# Reading an Antibody Interface on a MerR-Family Regulator

The target is a MerR family transcriptional regulator from the bacterium *Halomonas*; the chain shown may be only one domain of it. MerR proteins are typically DNA-binding regulators of transcription.

Target sequence: MSEERFTLDDVIRAGGCPAGIRRWFTARGDDLPPGVELRSFLREGITLDQARACRDGFVDRAIRLKETRHGR

The site considered here is mostly helical: L8, D9, I12, P18, I21, R22, L38, R39, S40, L42 and R43 lie in helices, while M1, T7, P34, G35, E37 and E44 lie in loops. It mixes greasy residues with several arginines and a few acids.

The binder is an antibody Fv, a heavy-chain variable domain paired with a light-chain one. Residues are numbered sequentially along each chain.

Starting binder: VH: QVQLQQSGAELVRAGSSVKMSCKASGYTITRSEINWVKQRPGQGLEWIGYIDTRYGITSYNEKFKGKTTLTVDRSSSTAYMQLRSLTSEDAAVYFCARNPLLINYRKRIRYISWGQGTTLTVSS VL: DIQMTQTTSSLSASLGDRVTISCRASQDVGDKLNWYQQKPDGTVKLLIYYASKLKSGVPSRFSGSGSGTDYSLTISNLEHEDIATYFCQQDYSDTATFGGGTKLEIK

Predicted complex (target, then binder):
């Protein structure tokens, strides 16, 4: 079963800047959901549920953009 | 299979800097995480940091911040580590290790490859 | 940082033995636990990843087990080529860490 994951490519496609991603993770620190860490994100991404649990406006917008691109 | 070739042994004066390389043989290092590891004589392995070769995102062990700069040249498939303000404590073997970023589909397989190591000697 | 402890720094065993090397993490590292072999000539290679998955080309006499904070590497039917130092490593956190290593010698 294929698991949809939110990745750095999704951040870039939504207009995010890779130079800021480490700072974003550092600034959020303990507020991030379990399993949401920079290294895991770079390697394998996070689940869409994990991404939504970040409760971040940019991330939520990037998820919506990703879902629109699937062309339903 | 990717093989990593590291630059040759270095003998460098205390107080100066050195830059060593880690080149992917026969393939590009794009979409990889390149880790660097220090091993002093008779000691264990100490993680220095990594660089994500696609976007250049780095992370460092706090002990090595200010000491170390990681960079990558994607056109030559080569990762670099610079050490500055060398002291006798920096004399060690330095390894690079590559973890390919196989995101989104099949994360059940990891093929971490190690370079052969670069020996750094620091003279006073 | 997550501390990785290998309480046995040196281990002596006989050809054909089964040996087990332990590794304990200071916190739960999930399945993000690797085992490496460093041969006497200094070369390092991956044996086990995700705690228990055997890397392709590694002999099946090597196996990994454990979860949470406690992990082990087992070598069955010990051979001369297994003389090496074995390191565990967590890469769950952004700051990876290694255990202190366990040197295996054949008596």
């Amino acid at each position: 079963m294929s698991e949809e994951r939110f990745t750095l490519d999704d951040v870039i496609r939504a207009g995010g800047c890779p130079a800021g991603i480490r700072r974003w993770f550092t600034a959020r620190g303990d507020d991030l959901p379990p399993g949401v860490e920079l290294r895991s994100f770079l390697r394998e991404g996070i689940t869409l549920d994990q991404a939504r649990a970040c409760r971040d406006g940019f991330v939520d917008r990037a998820i919506r953009l990703k879902e629109t691109r699937h062309g339903r | 299979q990717v093989q990593l070739q590291q630059s040759g042994a270095e003998l460098v004066r205390a107080g100066s800097s050195v830059k060593m390389s880690c080149k992917a043989s026969g393939y590009t290092i794009t979409r990889s995480e390149i880790n660097w590891v220090k091993q002093r004589p008779g000691q264990g392995l100490e993680w220095i940091g990594y660089i994500d070769t696609r976007y250049g995102i780095t992370s460092y062990n706090e002990k090595f911040k200010g000491k170390t700069t990681l960079t990558v040249d994607r056109s030559s498939s080569t990762a670099y580590m610079q050490l500055r303000s060398l002291t006798s404590e920096d004399a060690a073997v330095y390894f690079c290790a590559r973890n390919p970023l196989l995101i989104n589909y099949r994360k059940r397989i990891r093929y971490i490859s190690w370079g052969q190591g670069t020996t750094l000697t620091v003279s006073s | 940082d997550i501390q990785m402890t290998q309480t046995t720094s040196s281990l002596s065993a006989s050809l054909g033995d089964r040996v087990t090397i332990s590794c304990r993490a200071s916190q739960d590292v999930g399945d993000k636990l690797n085992w490496y072999q460093q041969k006497p000539d200094g070369t390092v290679k991956l044996l086990i990843y995700y705690a228990s998955k055997l890397k392709s080309g590694v002999p099946s006499r090597f196996s990994g087990s454990g979860s949470g904070t406690d992990y082990s590497l087992t070598i069955s039917n010990l051979e001369h080529e297994d003389i090496a130092t074995y390191f565990c490593q967590q890469d769950y956190s952004d700051t990876a860490t290694f255990g202190g290593g366990t040197k295996l010698e054949i008596k």

Every structure and every binding outcome below is a computer prediction; nothing has been measured. Each candidate carries one or two replacements and is compared with the parent, the best design so far. The first parent is the starting binder, whose predicted placement on the target is too uncertain to assign contacts.

## 1. Heavy-chain R54N

What does heavy-chain R54N do to the binder's predicted affinity for the target? It lowers it, so the parent stays. R54 sits in CDR-H2, and neither it nor N54 can be placed reliably against the target. The replacement trades a long, positively charged side chain for a short, neutral one. A plausible reason for the drop is the lost chance to pair with an acid on the target, but no contact confirms this.

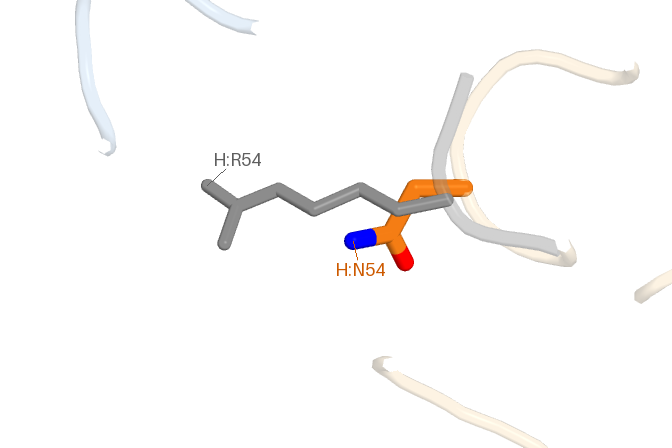
Close-up of heavy-chain R54N, with the old side chain gray, the new one orange and target residues blue; the old binder is laid onto the new pose, and no target residue is close enough to be drawn. Dashes in these pictures mark polar contacts in a single prediction; the discussion ignores those that don't recur across predictions.

## 2. Heavy-chain L102Y + light-chain D94Q

Determine whether predicted binding rises after heavy-chain L102Y + light-chain D94Q. No, it falls, and the parent is kept. L102 is in CDR-H3 and D94 in CDR-L3. L102Y swaps a greasy side chain for a larger aromatic one with a hydroxyl; D94Q removes a negative charge. On a site rich in arginine, losing that charge may hurt, but the two changes came together and no dependable contacts separate them.

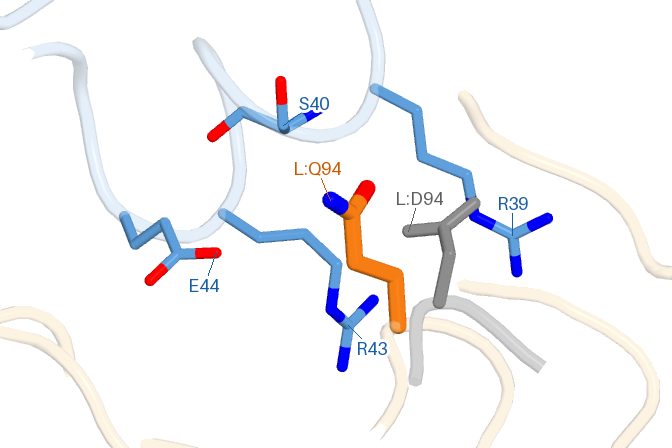
Close-up of light-chain D94Q, the old binder laid onto the new pose, with target residues R39, S40, R43 and E44.

## 3. Heavy-chain Y55F + light-chain S93A

With heavy-chain Y55F + light-chain S93A, is predicted binding to the target tightened or loosened? Seemingly neither: the candidate ranks about level, and the parent is retained. Y55 (CDR-H2) and S93 (CDR-L3) have no trustworthy contacts in the parent. In the candidate, F55 nestles against the target's L8, I12 and P18, while A93 only grazes E37 and R39. Both replacements remove a hydroxyl. Keeping the aromatic ring probably helps preserve binding, since a ring suits a greasy patch.

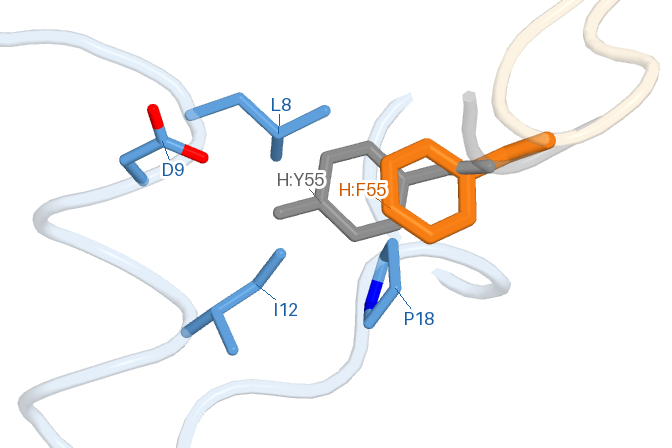
Close-up of heavy-chain Y55F with target residues L8, D9, I12 and P18.

## 4. Light-chain K32Y

Does light-chain K32Y weaken or strengthen predicted binding to the target? It weakens it, and the parent stands. K32 lies in CDR-L1. The replacement gives up a flexible positive charge for a neutral aromatic ring. Neither residue has a position firm enough to interpret, so the contacts leave this result unexplained. The most that can be inferred is that an aromatic side chain is no improvement here.

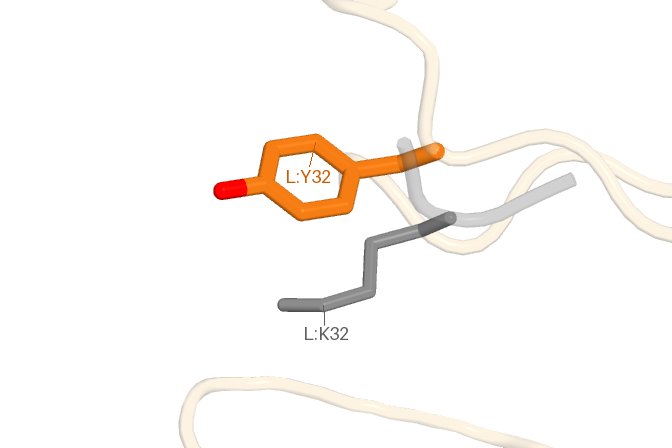
Close-up of light-chain K32Y, the old binder laid onto the new pose; no target residue is close enough to be drawn.

## 5. Heavy-chain Y55N + light-chain S93G

Is heavy-chain Y55N + light-chain S93G harmful or helpful to predicted binding? Harmful, apparently, so neither replacement is carried forward. At heavy-chain position 55, asparagine takes away the whole aromatic ring; at light-chain position 93, glycine takes away the small side chain and adds flexibility. Neither version gives a settled interface to compare. Losing the ring is a likely contributor, because a small polar group cannot cover greasy target residues as well, but the pair was not split.

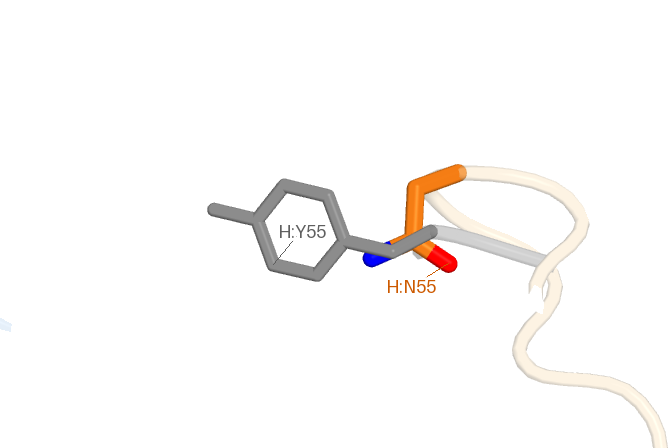
Close-up of heavy-chain Y55N, the old binder laid onto the new pose; no target residue is close enough to be drawn.

## 6. Light-chain D94W

What does light-chain D94W do to the binder's predicted affinity? It lowers it; the parent remains. This time D94 in CDR-L3 changes alone, from a compact acid to a bulky, neutral aromatic. The predicted placement is unreliable before and after, so no particular contact can be said to be lost. The result fits the idea that this position needs its negative charge, though the added bulk could matter too.

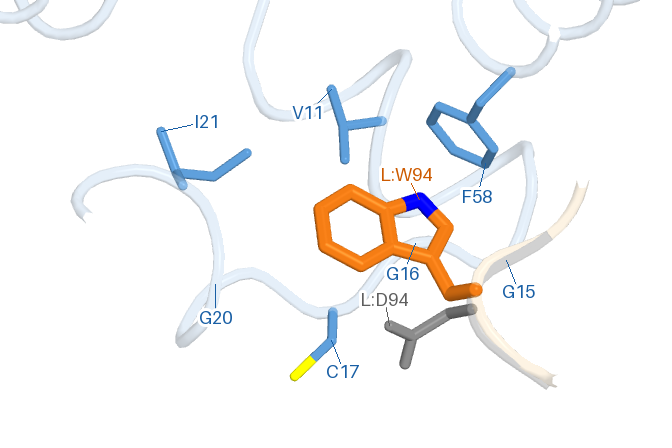
Close-up of light-chain D94W, the old binder laid onto the new pose, with target residues V11, G15, G16, C17, G20, I21 and F58.

## 7. Heavy-chain Y50R + heavy-chain N104G

Determine whether predicted binding rises after heavy-chain Y50R + heavy-chain N104G. No, it falls, leaving the parent unchanged. Y50 belongs to CDR-H2 and N104 to CDR-H3. Arginine adds positive charge where there was a neutral aromatic, and the target already presents several arginines, so repulsion is one possible reason. Glycine also strips a side chain from the H3 loop. With no dependable pose, the blame cannot be divided.

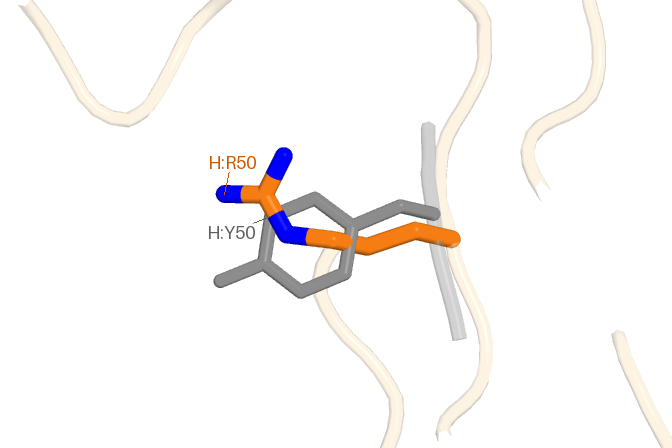
Close-up of heavy-chain Y50R, the old binder laid onto the new pose; no target residue is close enough to be drawn.

## 8. Heavy-chain K107R + light-chain D94T

With heavy-chain K107R + light-chain D94T, is predicted binding tightened or loosened? Loosened, by the look of it, and the parent is kept. K107R, in CDR-H3, preserves a positive charge. D94T, in CDR-L3, discards a negative one. That makes the light-chain change the likelier source of trouble, but this is an inference: the two were not tried apart, and neither residue's contacts can be read with confidence.

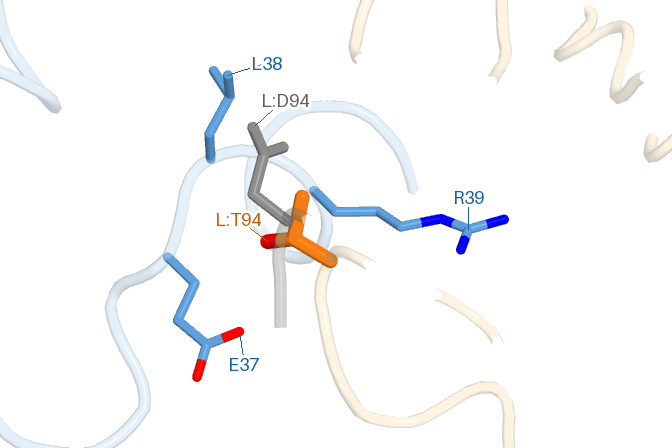
Close-up of light-chain D94T with target residues E37, L38 and R39.

## 9. Heavy-chain Y55Q + light-chain A96R

Does heavy-chain Y55Q + light-chain A96R weaken or strengthen predicted binding? It weakens it, so the parent holds its place. Glutamine in CDR-H2 is polar and lacks tyrosine's ring. Arginine in CDR-L3 replaces a tiny side chain with a long, positively charged one. Losing the ring and adding positive charge near an arginine-rich surface could each cost something. The uncertain poses do not show which matters more.

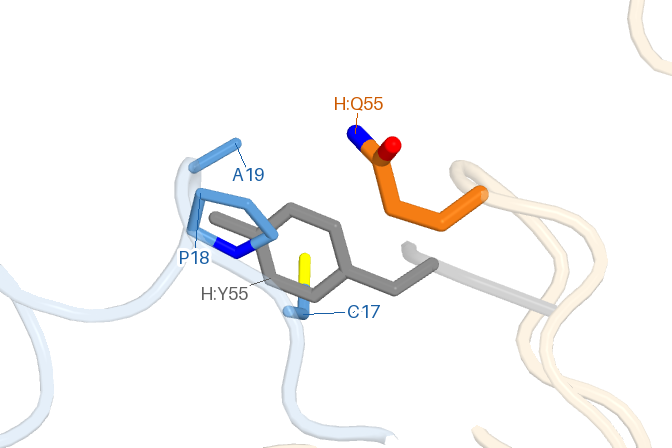
Close-up of heavy-chain Y55Q, the old binder laid onto the new pose, with target residues C17, P18 and A19.

## 10. Heavy-chain L102P + light-chain S93P

Is heavy-chain L102P + light-chain S93P harmful or helpful to predicted binding? Harmful, apparently; the parent goes on unaltered. Both replacements put proline into a CDR3 loop, one on each chain. Proline restricts the backbone and lacks the backbone N–H that other residues can use in hydrogen bonds, so either loop may have lost a useful shape or partner. The contacts are too uncertain to show whether one did.

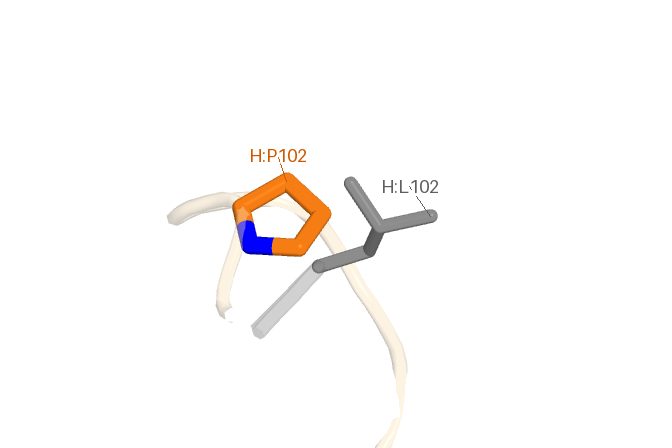
Close-up of heavy-chain L102P, the old binder laid onto the new pose; no target residue is close enough to be drawn.

## 11. Heavy-chain I103V + light-chain D91K

What does heavy-chain I103V + light-chain D91K do to the binder's predicted affinity? It lowers it, and the parent stays. I103V, in CDR-H3, is a mild trim of a greasy side chain. D91K, in CDR-L3, reverses a charge from negative to positive. Facing a surface with several arginines, the reversal is the more suspect of the two, though no reliable contact settles the matter.

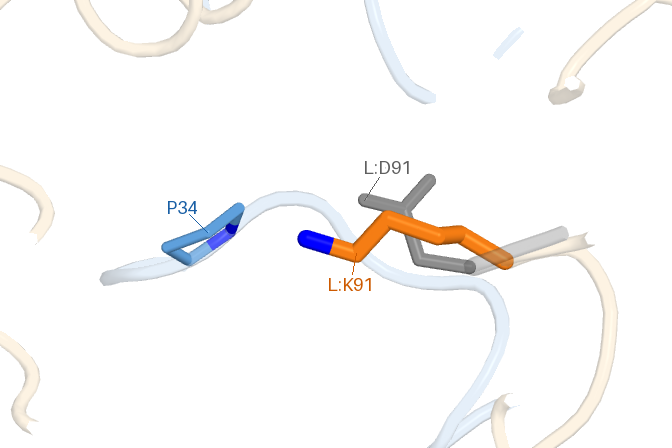
Close-up of light-chain D91K, the old binder laid onto the new pose, with target residue P34.

## 12. Heavy-chain K107W + light-chain Y92N

Determine whether predicted binding rises after heavy-chain K107W + light-chain Y92N. No, it falls, and the parent is retained. Tryptophan replaces a charged, flexible side chain in CDR-H3 with a bulky aromatic, while asparagine removes an aromatic ring from CDR-L3. Less surface covered by the light chain is a possible cause. Neither the old nor the new contacts are firm enough to test that, or to separate the replacements.

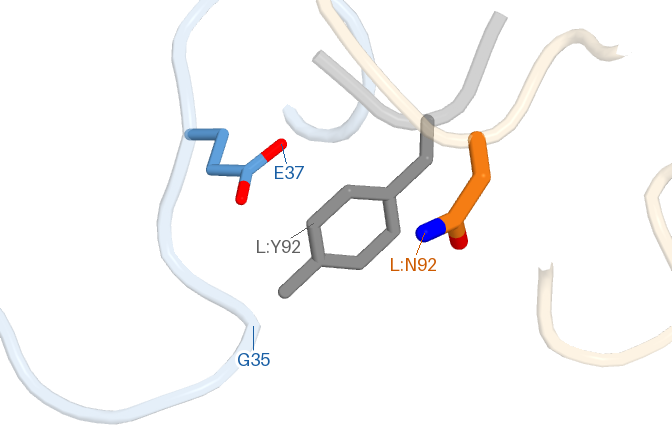
Close-up of light-chain Y92N with target residues G35 and E37.

## 13. Heavy-chain G56D + light-chain G30R

With heavy-chain G56D + light-chain G30R, is predicted binding tightened or loosened? Tightened, by the look of it, and both replacements enter the new parent. Each gives a side chain to a bare glycine. D56, in CDR-H2, keeps no lasting contact with the target. R30, in CDR-L1, lies against the target's P34 and G35. That added contact may explain part of the gain, but the two changes were not tested separately.

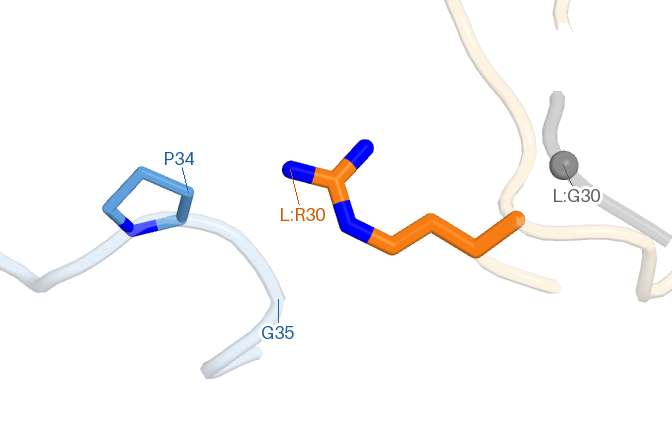
Close-up of light-chain G30R with target residues P34 and G35.

## 14. Light-chain Y92F + light-chain D94K

Does light-chain Y92F + light-chain D94K weaken or strengthen predicted binding? It weakens it greatly, so the parent from candidate 13 continues. There, Y92's side chain hydrogen-bonds to the backbone of G35 and rests against G35 and E37, while its own backbone hydrogen-bonds to S40. D94 forms a salt bridge with R22 and touches L38. In the candidate none of this can be placed reliably. Putting a lysine where an acid met R22 probably causes repulsion, but the lost tyrosine hydroxyl may also contribute.

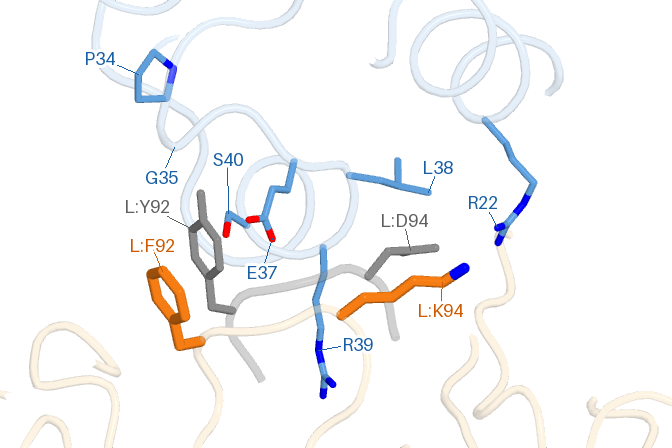
Close-up of light-chain Y92F and D94K with target residues R22, P34, G35, E37, L38, R39 and S40.

## 15. Heavy-chain D52N

Is heavy-chain D52N harmful or helpful to predicted binding? Helpful, apparently, and by a large margin; it joins the parent. D52, in CDR-H2, makes only slight contact with the target's L42, whereas N52 hydrogen-bonds to L42's backbone. Nearby, R54 gains a salt bridge with D9, and Y55 gains a hydrogen bond to D9 and contact with L42. In exchange, Y50 loses its contact with L42, R54 its hydrogen bond to L42's backbone, and Y55 its contact with P18. A neutral, polar amide of similar size to aspartate seems to suit this spot better than a charge.

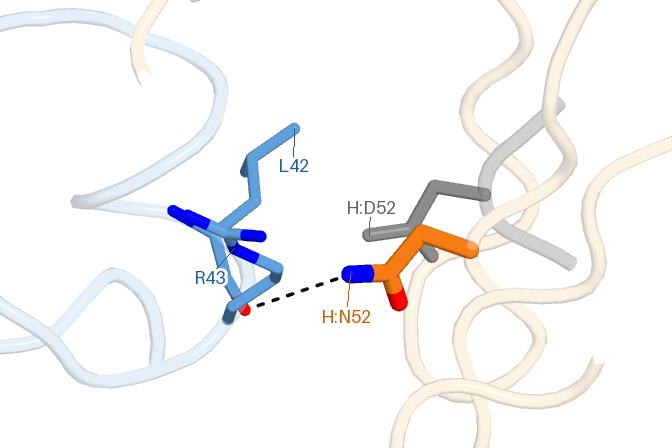
Close-up of heavy-chain D52N with target residues L42 and R43.

## 16. Heavy-chain S59Y

What does heavy-chain S59Y do to the binder's predicted affinity? It lowers it greatly, and the parent, now with N52, is kept. S59, at the CDR-H2 end, only brushes R22; Y59 lies firmly against it. Light-chain D91 also gains a salt bridge with R39. Yet heavy-chain I103 loses its contacts with R43 and E44, and light-chain R30 its contact with P34. The larger side chain may disturb the fit elsewhere, so a better local contact does not guarantee a better binder.

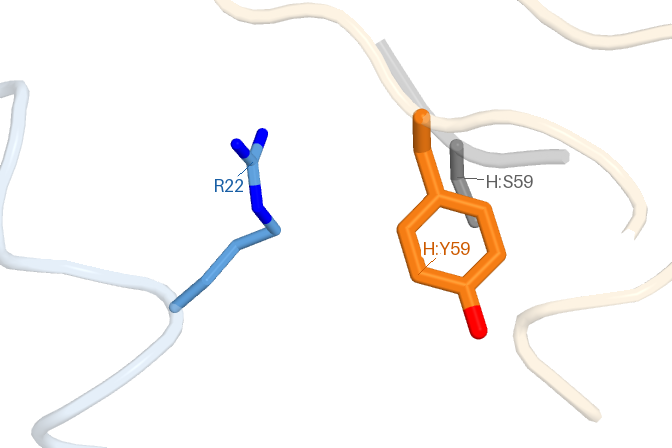
Close-up of heavy-chain S59Y with target residue R22.

## 17. Heavy-chain N99G + heavy-chain R110M

Determine whether predicted binding rises after heavy-chain N99G + heavy-chain R110M. No, it falls steeply, and the parent is unchanged. Both positions are in CDR-H3. In the parent, N99 has minimal contact with R43. R110 forms a salt bridge with E44 and lies along R43, despite their matching charges. The candidate has no dependable placement. Methionine cannot replace the salt bridge, which is a likely part of the loss, though N99G was never tried alone.

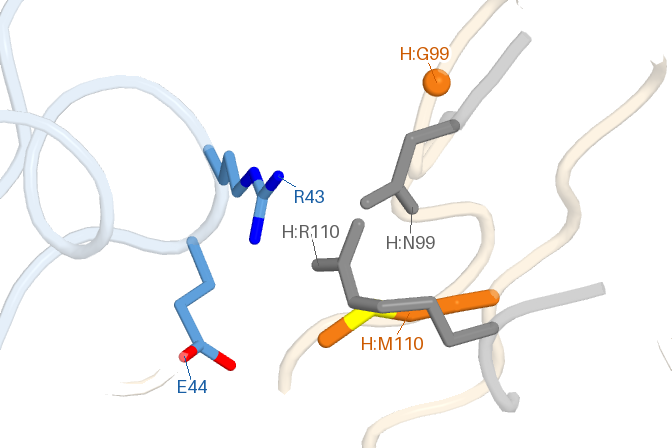
Close-up of heavy-chain R110M and N99G with target residues R43 and E44.

## 18. Heavy-chain T58S + light-chain A96S

With heavy-chain T58S + light-chain A96S, is predicted binding tightened or loosened? Tightened, by the look of it, and both replacements are adopted. In CDR-H2, position 58 hydrogen-bonds to R22 through its backbone before and after. In CDR-L3, A96 has little contact with R39, whereas S96 hydrogen-bonds to it, and the backbone of neighboring S93 does too. Light-chain R30 loses contact with P34 and G35, and Y92 with G35. The new serine hydroxyl at position 96 plausibly helps, but the pair was not separated.

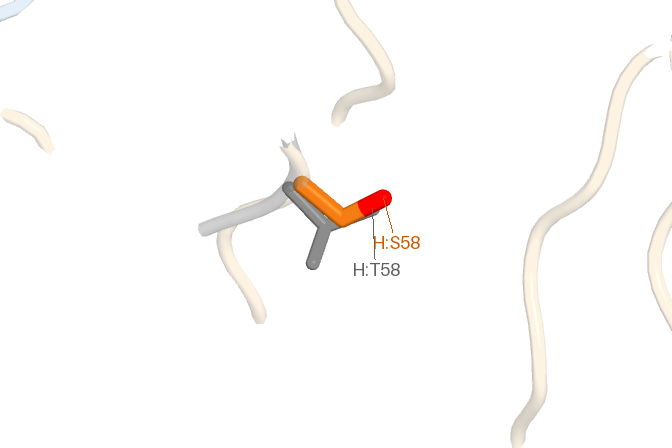
Close-up of heavy-chain T58S; no target residue is close enough to be drawn.

## The design that emerges

Candidate 18 is the overall best, predicted to bind far better than the starting binder. It carries heavy-chain D52N, G56D and T58S with light-chain G30R and A96S, and its predicted interface is now a confident one.

Final binder: VH: QVQLQQSGAELVRAGSSVKMSCKASGYTITRSEINWVKQRPGQGLEWIGYINTRYDISSYNEKFKGKTTLTVDRSSSTAYMQLRSLTSEDAAVYFCARNPLLINYRKRIRYISWGQGTTLTVSS VL: DIQMTQTTSSLSASLGDRVTISCRASQDVRDKLNWYQQKPDGTVKLLIYYASKLKSGVPSRFSGSGSGTDYSLTISNLEHEDIATYFCQQDYSDTSTFGGGTKLEIK

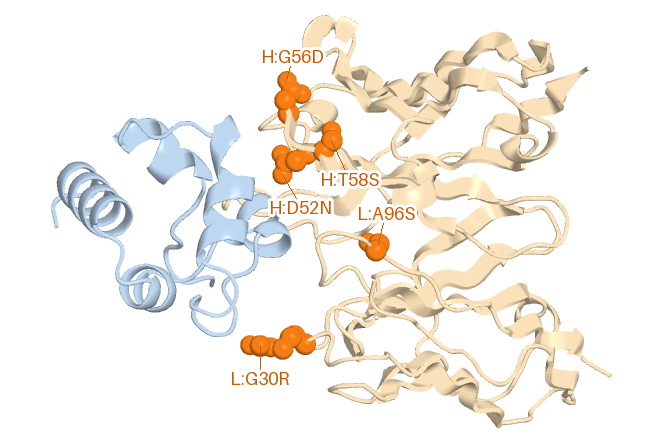
The whole final complex, with the target pale blue, the binder pale orange, and the side chains that differ from the start shown as orange spheres.

## What this target wants from a binder

The predictions favor a binder that answers the target's charges and covers its greasy helical patch.

On the heavy chain, position 55 favors an aromatic ring: Y55 meets L8, D9 and I12, phenylalanine holds level, and asparagine and glutamine do worse, all in paired tests. Position 54 favors arginine, which pairs with D9. Position 52 favors neutral asparagine, the clearest single gain. E33 pairs with R39 and R43, and N35 hydrogen-bonds to R39, though neither was varied. In CDR-H3, L101, L102 and I103 add contacts with R43, E44 and T7; changes tried at 102 and 103 did worse, always with a partner.

On the light chain, position 94 favors aspartate, which pairs with R22; all four substitutes did worse, one of them tested alone. D91 pairs with R43, Y92 meets E37, and S96 hydrogen-bonds to R39. S93 uses its backbone, which may be why alanine was tolerated there.

The predictions advise against positive charge at light-chain 91, 94 or 96, although partner changes cloud each case, and against tyrosine at heavy-chain 59. Some lessons stay open. Light-chain K32 sits near like-charged R43, yet tyrosine did worse. The benefit of G56D and G30R is unexplained in the final complex, where neither residue has a notable contact.